Side chains at the interface between a nanobody and FliT

The target, flagellar protein FliT from Thalassomonas: MDKNKLVLSMRKNITLLTKAMVVAANDFQINRVAELDQKVTQLLSQLIDKPELRNALKTELDALYQSHQRLLQDCRLGRDAIRESLKYLQKNKEGLLAYQEMDEQ

The starting binder, a 117-residue nanobody: QVQLQESGGGLVQPGGSLRLSCAASGFTFSDYYMRWYRQAPGEEREFVAFISGRLGTTNYADSVKGRFTISRDNGKNTLYLQMNSLKPEDTAVYFCVAFNWSFDPSWGQGTQVTVSS

Predicted starting complex, target first:
Amino acid sequence: MDKNKLVLSMRKNITLLTKAMVVAANDFQINRVAELDQKVTQLLSQLIDKPELRNALKTELDALYQSHQRLLQDCRLGRDAIRESLKYLQKNKEGLLAYQEMDEQ
Amino acid sequence: QVQLQESGGGLVQPGGSLRLSCAASGFTFSDYYMRWYRQAPGEEREFVAFISGRLGTTNYADSVKGRFTISRDNGKNTLYLQMNSLKPEDTAVYFCVAFNWSFDPSWGQGTQVTVSS
Repeated sequence: MDKNKLVLSMRKNITLLTKAMVVAANDFQINRVAELDQKVTQLLSQLIDKPELRNALKTELDALYQSHQRLLQDCRLGRDAIRESLKYLQKNKEGLLAYQEMDEQ
Repeated sequence: QVQLQESGGGLVQPGGSLRLSCAASGFTFSDYYMRWYRQAPGEEREFVAFISGRLGTTNYADSVKGRFTISRDNGKNTLYLQMNSLKPEDTAVYFCVAFNWSFDPSWGQGTQVTVSS
């Protein structure tokens, strides 16, 4: 595969991933955060050793970075809010246990 | 000034196991992606495994998938590589690498892993 075709393919993939992360953040899709982080991890793993590719994709990577940081921040805030709510309600055994699954460790 | 120190390397028989550690200091460990690379004599450095900072999302080279497990303990600022079912082709110096979105990686000194009868 020539270098230009690889750059175009990766640009498209990064742009799609950025859009997915923006949608997940806007729609508070906390359950997708791990999936999207896996895709970012795979992408970064491909790019770490390829500085020419990174330079060619700098604009797209900057946008991806910003959307990824926003998603992680929104995930942290949503998880913290659920934890506080669950602490408050745990004595009453109401059906909020499903929210604890978002704090998987 | 990122500081990384690997340990846990050594000599092991084929089929054996080792656990590598990488102690980290001088930065907010949970904000950094961590990697293991390896380099056999006369070869270029080869990616082994990658783990994200806060969520711990992992990715592996095909050659180690199912045999190696990368993990981190952000409370102890330590990265791990559990290596099972070791083969002679796993013989290499293994490097711990700290990485963020500036793509300016910091490397440890390496630890030797030798898989031989």

The site is almost entirely helical. Its hydrophobic part includes the target's V40, L44, I48 and L64, and in the starting design it is covered mainly by the binder's CDR3 aromatics F99, W101 and F103. The binder's CDR2 lies along a more polar stretch around the target's D37, Q38, T41 and S45, while framework residue Y37 reaches the target's D49 in a loop. Residues are numbered sequentially along each chain, without an antibody numbering scheme.

Every structure and binding outcome here comes from computation, and none has been measured. Each candidate is built on the best design so far, called the parent, and compared with it.

1. With R54Y in CDR2, predicted binding to the target rises. The binder's arginine sits close to the target's R76, putting positive charges side by side. Tyrosine is neutral and rests against R76, as aromatic rings often do with the flat end of an arginine. Trading an unfriendly neighbor for a contact plausibly explains the gain, and this candidate becomes the parent.

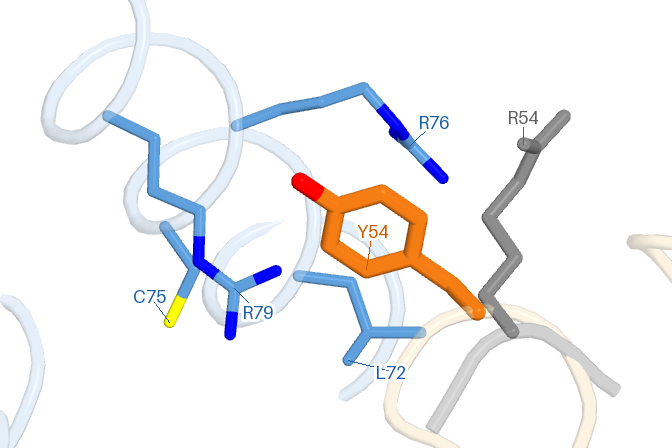
R54Y near the target's L72, C75, R76 and R79, with the old side chain in gray, the new one in orange and target residues in blue. Each close-up shows one of several predicted models, with close polar atoms joined by dashes; the text follows the consensus of the predictions, so the two can differ.

2. For L55F, also in CDR2, the predicted effect on binding is about nil. Leucine lies against the target's V33, D37 and L72. Phenylalanine keeps those contacts and reaches C75, while the binder's Y54 picks up L72. The pocket appears to have room for a larger hydrophobic group without rewarding it, so the parent keeps L55.

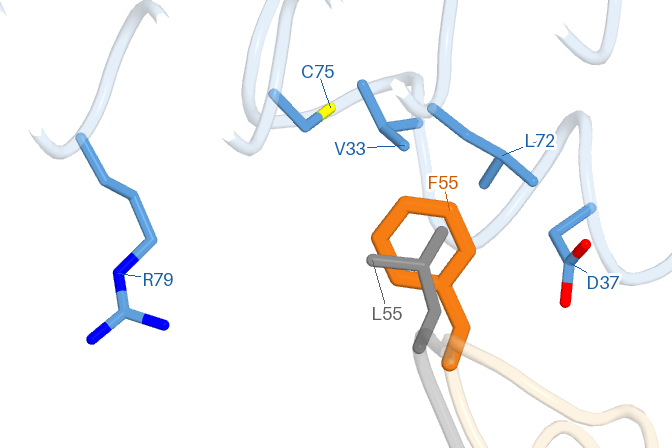
L55F among the target's V33, D37, L72 and C75.

3. Modelling F99I together with F103Y suggests far poorer binding. In the parent, both of these CDR3 phenylalanines cover the target's L44 and I48, and F103 extends to the target's L47 and R54. The candidate cannot be placed reliably on the target, so there are no new contacts to read. Isoleucine offers less reach than a ring, and tyrosine brings a hydroxyl to a greasy patch. Either or both could be responsible, and neither is kept.

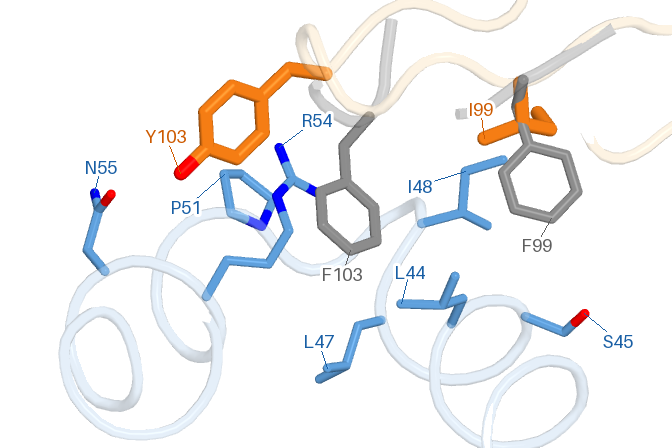
F99I and F103Y, laid onto the earlier design's pose, with the target's L44, L47, I48 and R54.

4. Versus the parent, the T57H candidate is predicted to be the weaker binder. The CDR2 threonine hydrogen-bonds to the target's D37 and nestles against D37 and Q38. With histidine, the model finds no dependable binding arrangement. Histidine can form hydrogen bonds too, but its ring is probably too bulky for a spot where a short hydroxyl side chain reaches the helix. T57 stays.

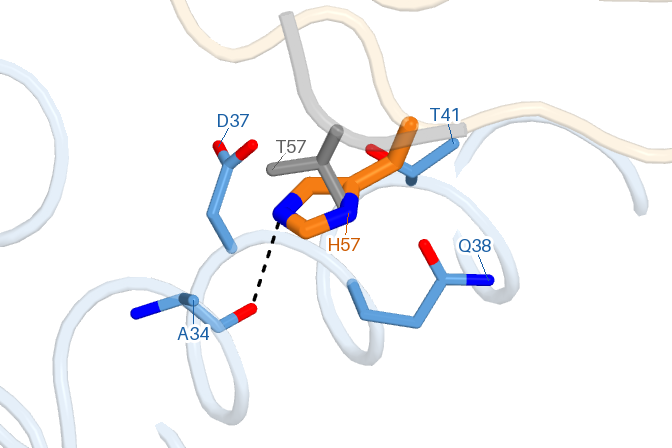
T57H beside the target's A34, D37, Q38 and T41.

5. Combining S52Y with T57W is expected to leave the binder far less potent than the parent. The binder's S52 and T57 both hydrogen-bond to the target's D37, and this candidate replaces both small CDR2 residues with large aromatics. Its position on the target becomes uncertain. Crowding and lost hydrogen bonds are likely causes, though the share of each substitution cannot be separated. Both are discarded.

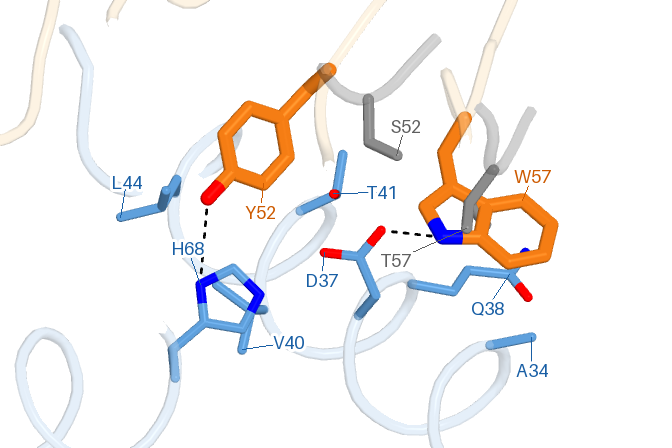
S52Y and T57W near the target's D37, Q38, V40 and T41.

6. Given Y54K, computed binding drops. The tyrosine's contact with the target's R76 disappears, and the lysine finds no lasting partner on the target. Losing the ring contact and returning a positive charge to this neighborhood could both contribute in this CDR2 setting. The parent is unchanged.

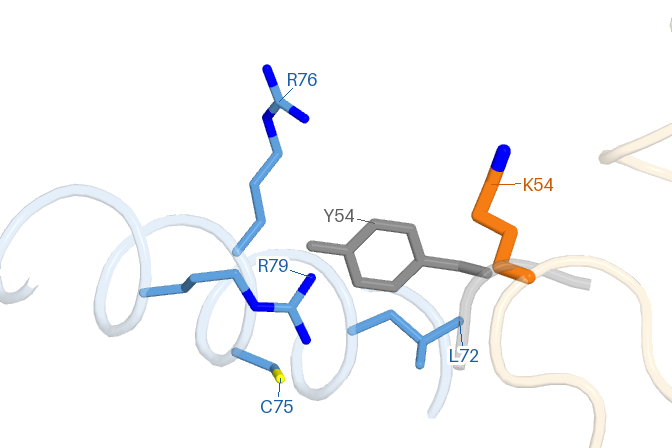
Y54K with the target's L72, C75, R76 and R79.

7. For Y54K paired with T58A, the predicted direction is sharply upward. The binder's K54 gives up the tyrosine's contact with the target's R76 and now leans on L72. Further along CDR2, T58 only grazes the target's Q38, whereas A58 makes a backbone hydrogen bond to it. Elsewhere, the binder's R35 bonds to the backbone of the target's S45, its Y37 settles against D49, and its F50 reaches I48. Since Y54K alone was predicted to hurt, T58A makes the difference in this background, although it is never tested without the lysine. Removing threonine's branched side chain may let the binder seat more closely, which would explain the scattered gains. Both substitutions enter the parent.

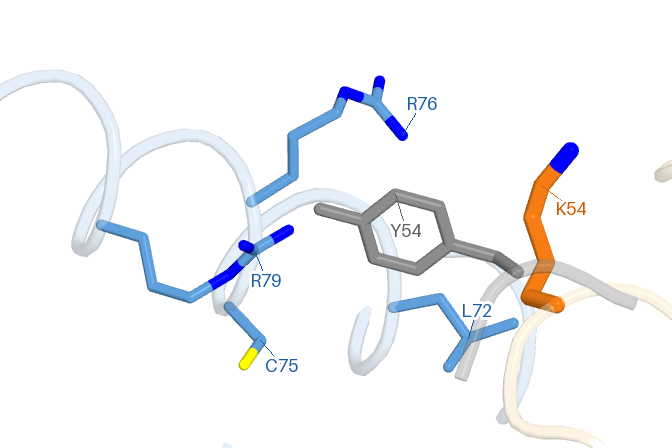
The Y54K substitution of this pair, near the target's L72, C75, R76 and R79.

8. Evaluating N59R suggests much poorer binding. The asparagine, at the end of CDR2, hydrogen-bonds to the target's S45. With arginine there, no trustworthy complex emerges. A long, positively charged side chain probably fits badly where a compact polar one meets the helix, so N59 remains.

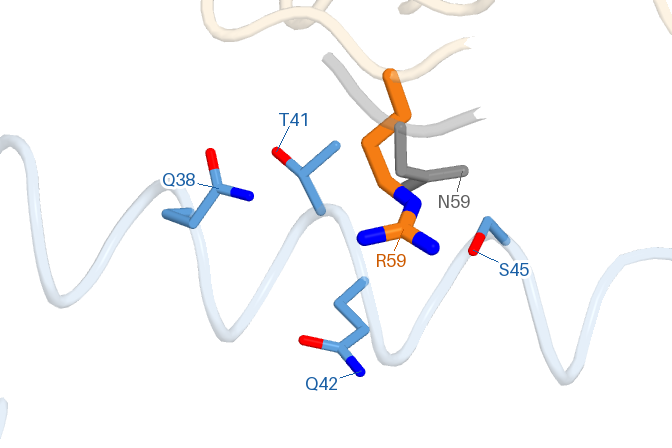
N59R facing the target's Q38, T41, Q42 and S45.

9. Against the parent, the T57S candidate is predicted to be by far the stronger binder. Threonine at this point hydrogen-bonds to the target's D37 and T41 and touches D37 and Q38. Serine keeps the D37 bond and those contacts, sits against T41 without bonding to it, and adds a hydrogen bond to the backbone of Q38. The side chains differ only by a methyl group, and removing it may free the hydroxyl to find a better position. A tight space would also fit the earlier results with histidine and tryptophan. S57 is carried forward.

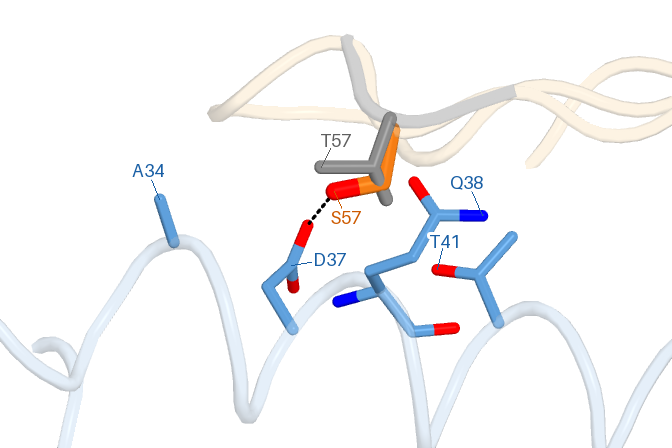
T57S against the target's A34, D37, Q38 and T41.

10. G53P is expected to leave the binder about as potent as the parent. Neither glycine nor proline at this CDR2 position makes lasting contact with the target, although the binder's nearby L55 loses touch with the target's L72. Proline restricts the backbone, which can help a loop hold its shape, but no net benefit appears here. G53 stays.

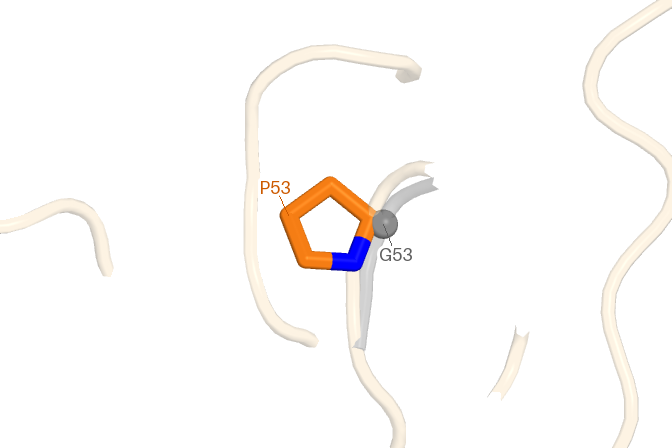
G53P, with no target residue close enough to be drawn.

11. With W101M in CDR3, predicted binding falls steeply. Tryptophan spreads across the target's V40, L44, L64, Y65 and H68, while methionine retains only Y65. Both side chains are hydrophobic, so the loss points to size and shape: a thin, flexible chain apparently cannot fill the space that the broad double ring occupies. The parent keeps W101.

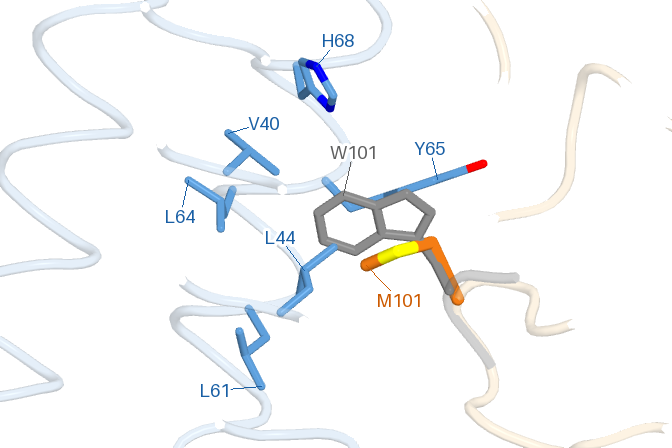
W101M among the target's V40, L44, L64, Y65 and H68.

12. For A58D, computed binding moves in neither direction to speak of. Alanine and aspartate make the same hydrogen bond to the target's Q38 through the binder's backbone. That bond needs no particular side-chain group, which may be why a charge is tolerated. Aspartate, like alanine, also lacks threonine's branch next to the backbone. A58 is retained.

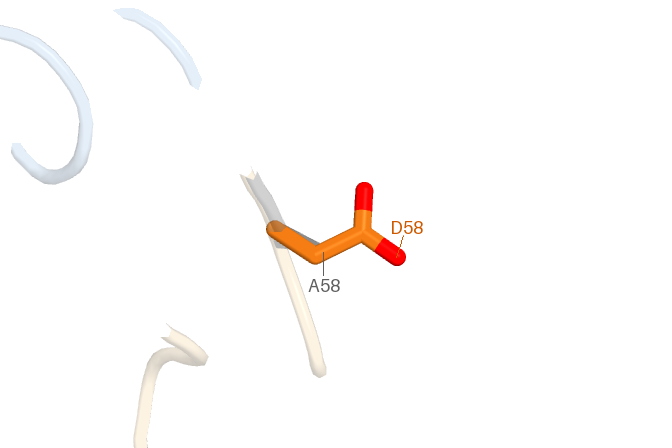
A58D, shown without target residues because none is close enough to be drawn.

13. Modelling F103W suggests poorer binding. Tryptophan keeps the phenylalanine's contacts with the target's L44, I48 and R54 and adds L47, so locally it looks like a gain. Farther away, however, the binder's Y37 no longer rests on the target's D49, and its N59 loses the hydrogen bond to S45. The larger ring may nudge the whole binder out of place, costing more than it adds. F103 stays.

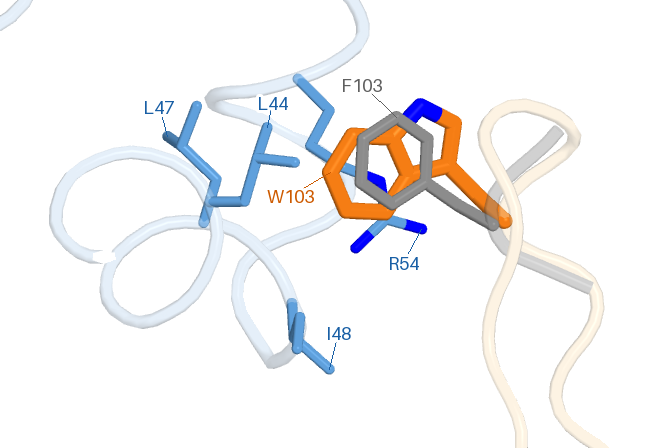
F103W beside the target's L44, L47, I48 and R54.

14. Versus the parent, the N59D candidate is probably an equally good binder, by prediction. Asparagine touches the target's Q42 and hydrogen-bonds to S45. Aspartate keeps that bond and lies against S45 in place of Q42. Taken with the arginine result, this suggests that the position wants a short hydrogen-bonding side chain, whether neutral or acidic. The parent keeps N59.

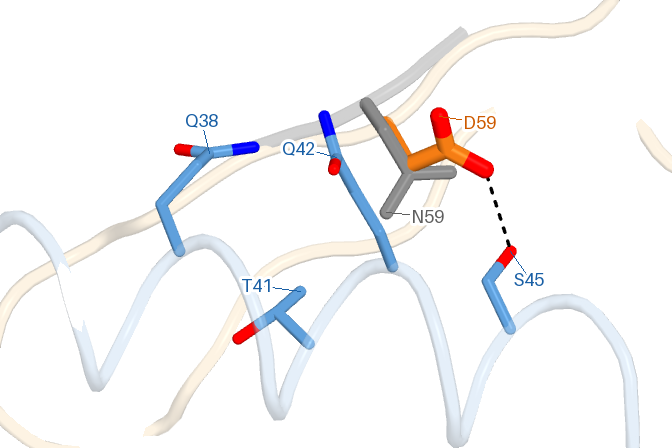
N59D near the target's Q38, T41, Q42 and S45.

15. L55N is predicted to make the binder far less potent than the parent. Leucine contacts the target's V33, D37 and L72, and with asparagine the model no longer settles on a convincing complex. The side chains are similar in size, but a polar amide is a poor partner for valine and leucine. Since phenylalanine was tolerated, hydrophobic character seems to matter more here than exact shape. L55 remains.

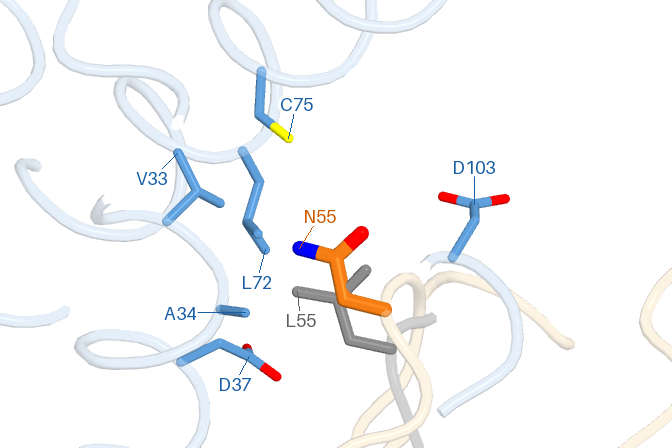
L55N with the target's V33, A34, D37 and L72.

16. Given F99E, predicted binding drops sharply. The CDR3 phenylalanine covers the target's I48, whereas glutamate holds no steady contact with the target. The binder's R35 also loses its hydrogen bonds to the target's S45, and its S52 comes away from T41. New contacts from the binder's N59 to S45 and F103 to L61 do not compensate. A charge beside a hydrophobic patch is probably costly, and it seems to unsettle the rest of the interface. F99 is kept.

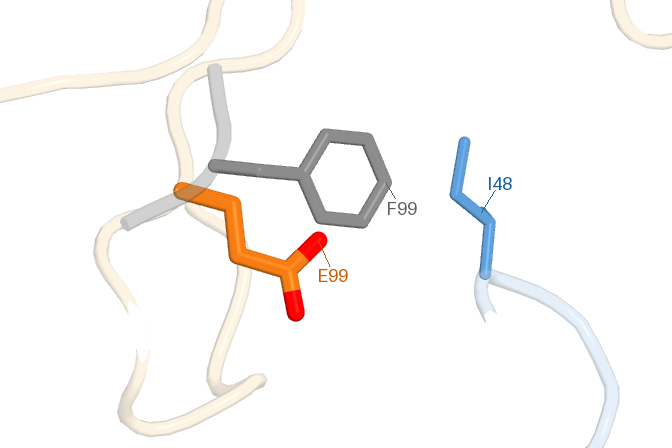
F99E next to the target's I48.

The best design overall is candidate 9, which differs from the start by R54K, T57S and T58A, all in CDR2. It is predicted to bind far better than the starting nanobody, and its interface is modelled with confidence.

Its sequence: QVQLQESGGGLVQPGGSLRLSCAASGFTFSDYYMRWYRQAPGEEREFVAFISGKLGSANYADSVKGRFTISRDNGKNTLYLQMNSLKPEDTAVYFCVAFNWSFDPSWGQGTQVTVSS

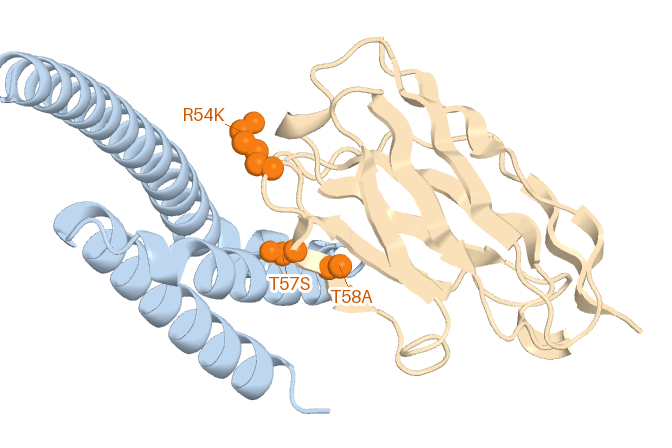
The whole final complex, with the target in pale blue, the binder in pale orange and the side chains that differ from the start as orange spheres.

The predictions favor a binder that covers FliT's hydrophobic face with well-fitted aromatics: W101 across the target's V40, L44, L64, Y65 and H68, F99 on I48, and F103 on L44 and I48. Binder position 55 needs a hydrophobic side chain, leucine or phenylalanine, against the target's V33 and L72. The binder's Y33 and F50 add cover around the target's T41 and L44, and its R35 and Y37 engage D49 through a salt bridge and a hydrogen bond, though none of these is varied here.

Along the polar stretch, the predictions favor small side chains. Serines at binder positions 52 and 57 hydrogen-bond to the target's D37, alanine or aspartate at 58 permits a backbone bond to Q38, and asparagine or aspartate at 59 reaches S45. Position 54 depends on its surroundings, with lysine faring well only alongside T58A. The changes to avoid are bulk at 57 or 59, a polar or charged residue at 55 or 99, a slimmer side chain at 101 and a larger ring at 103.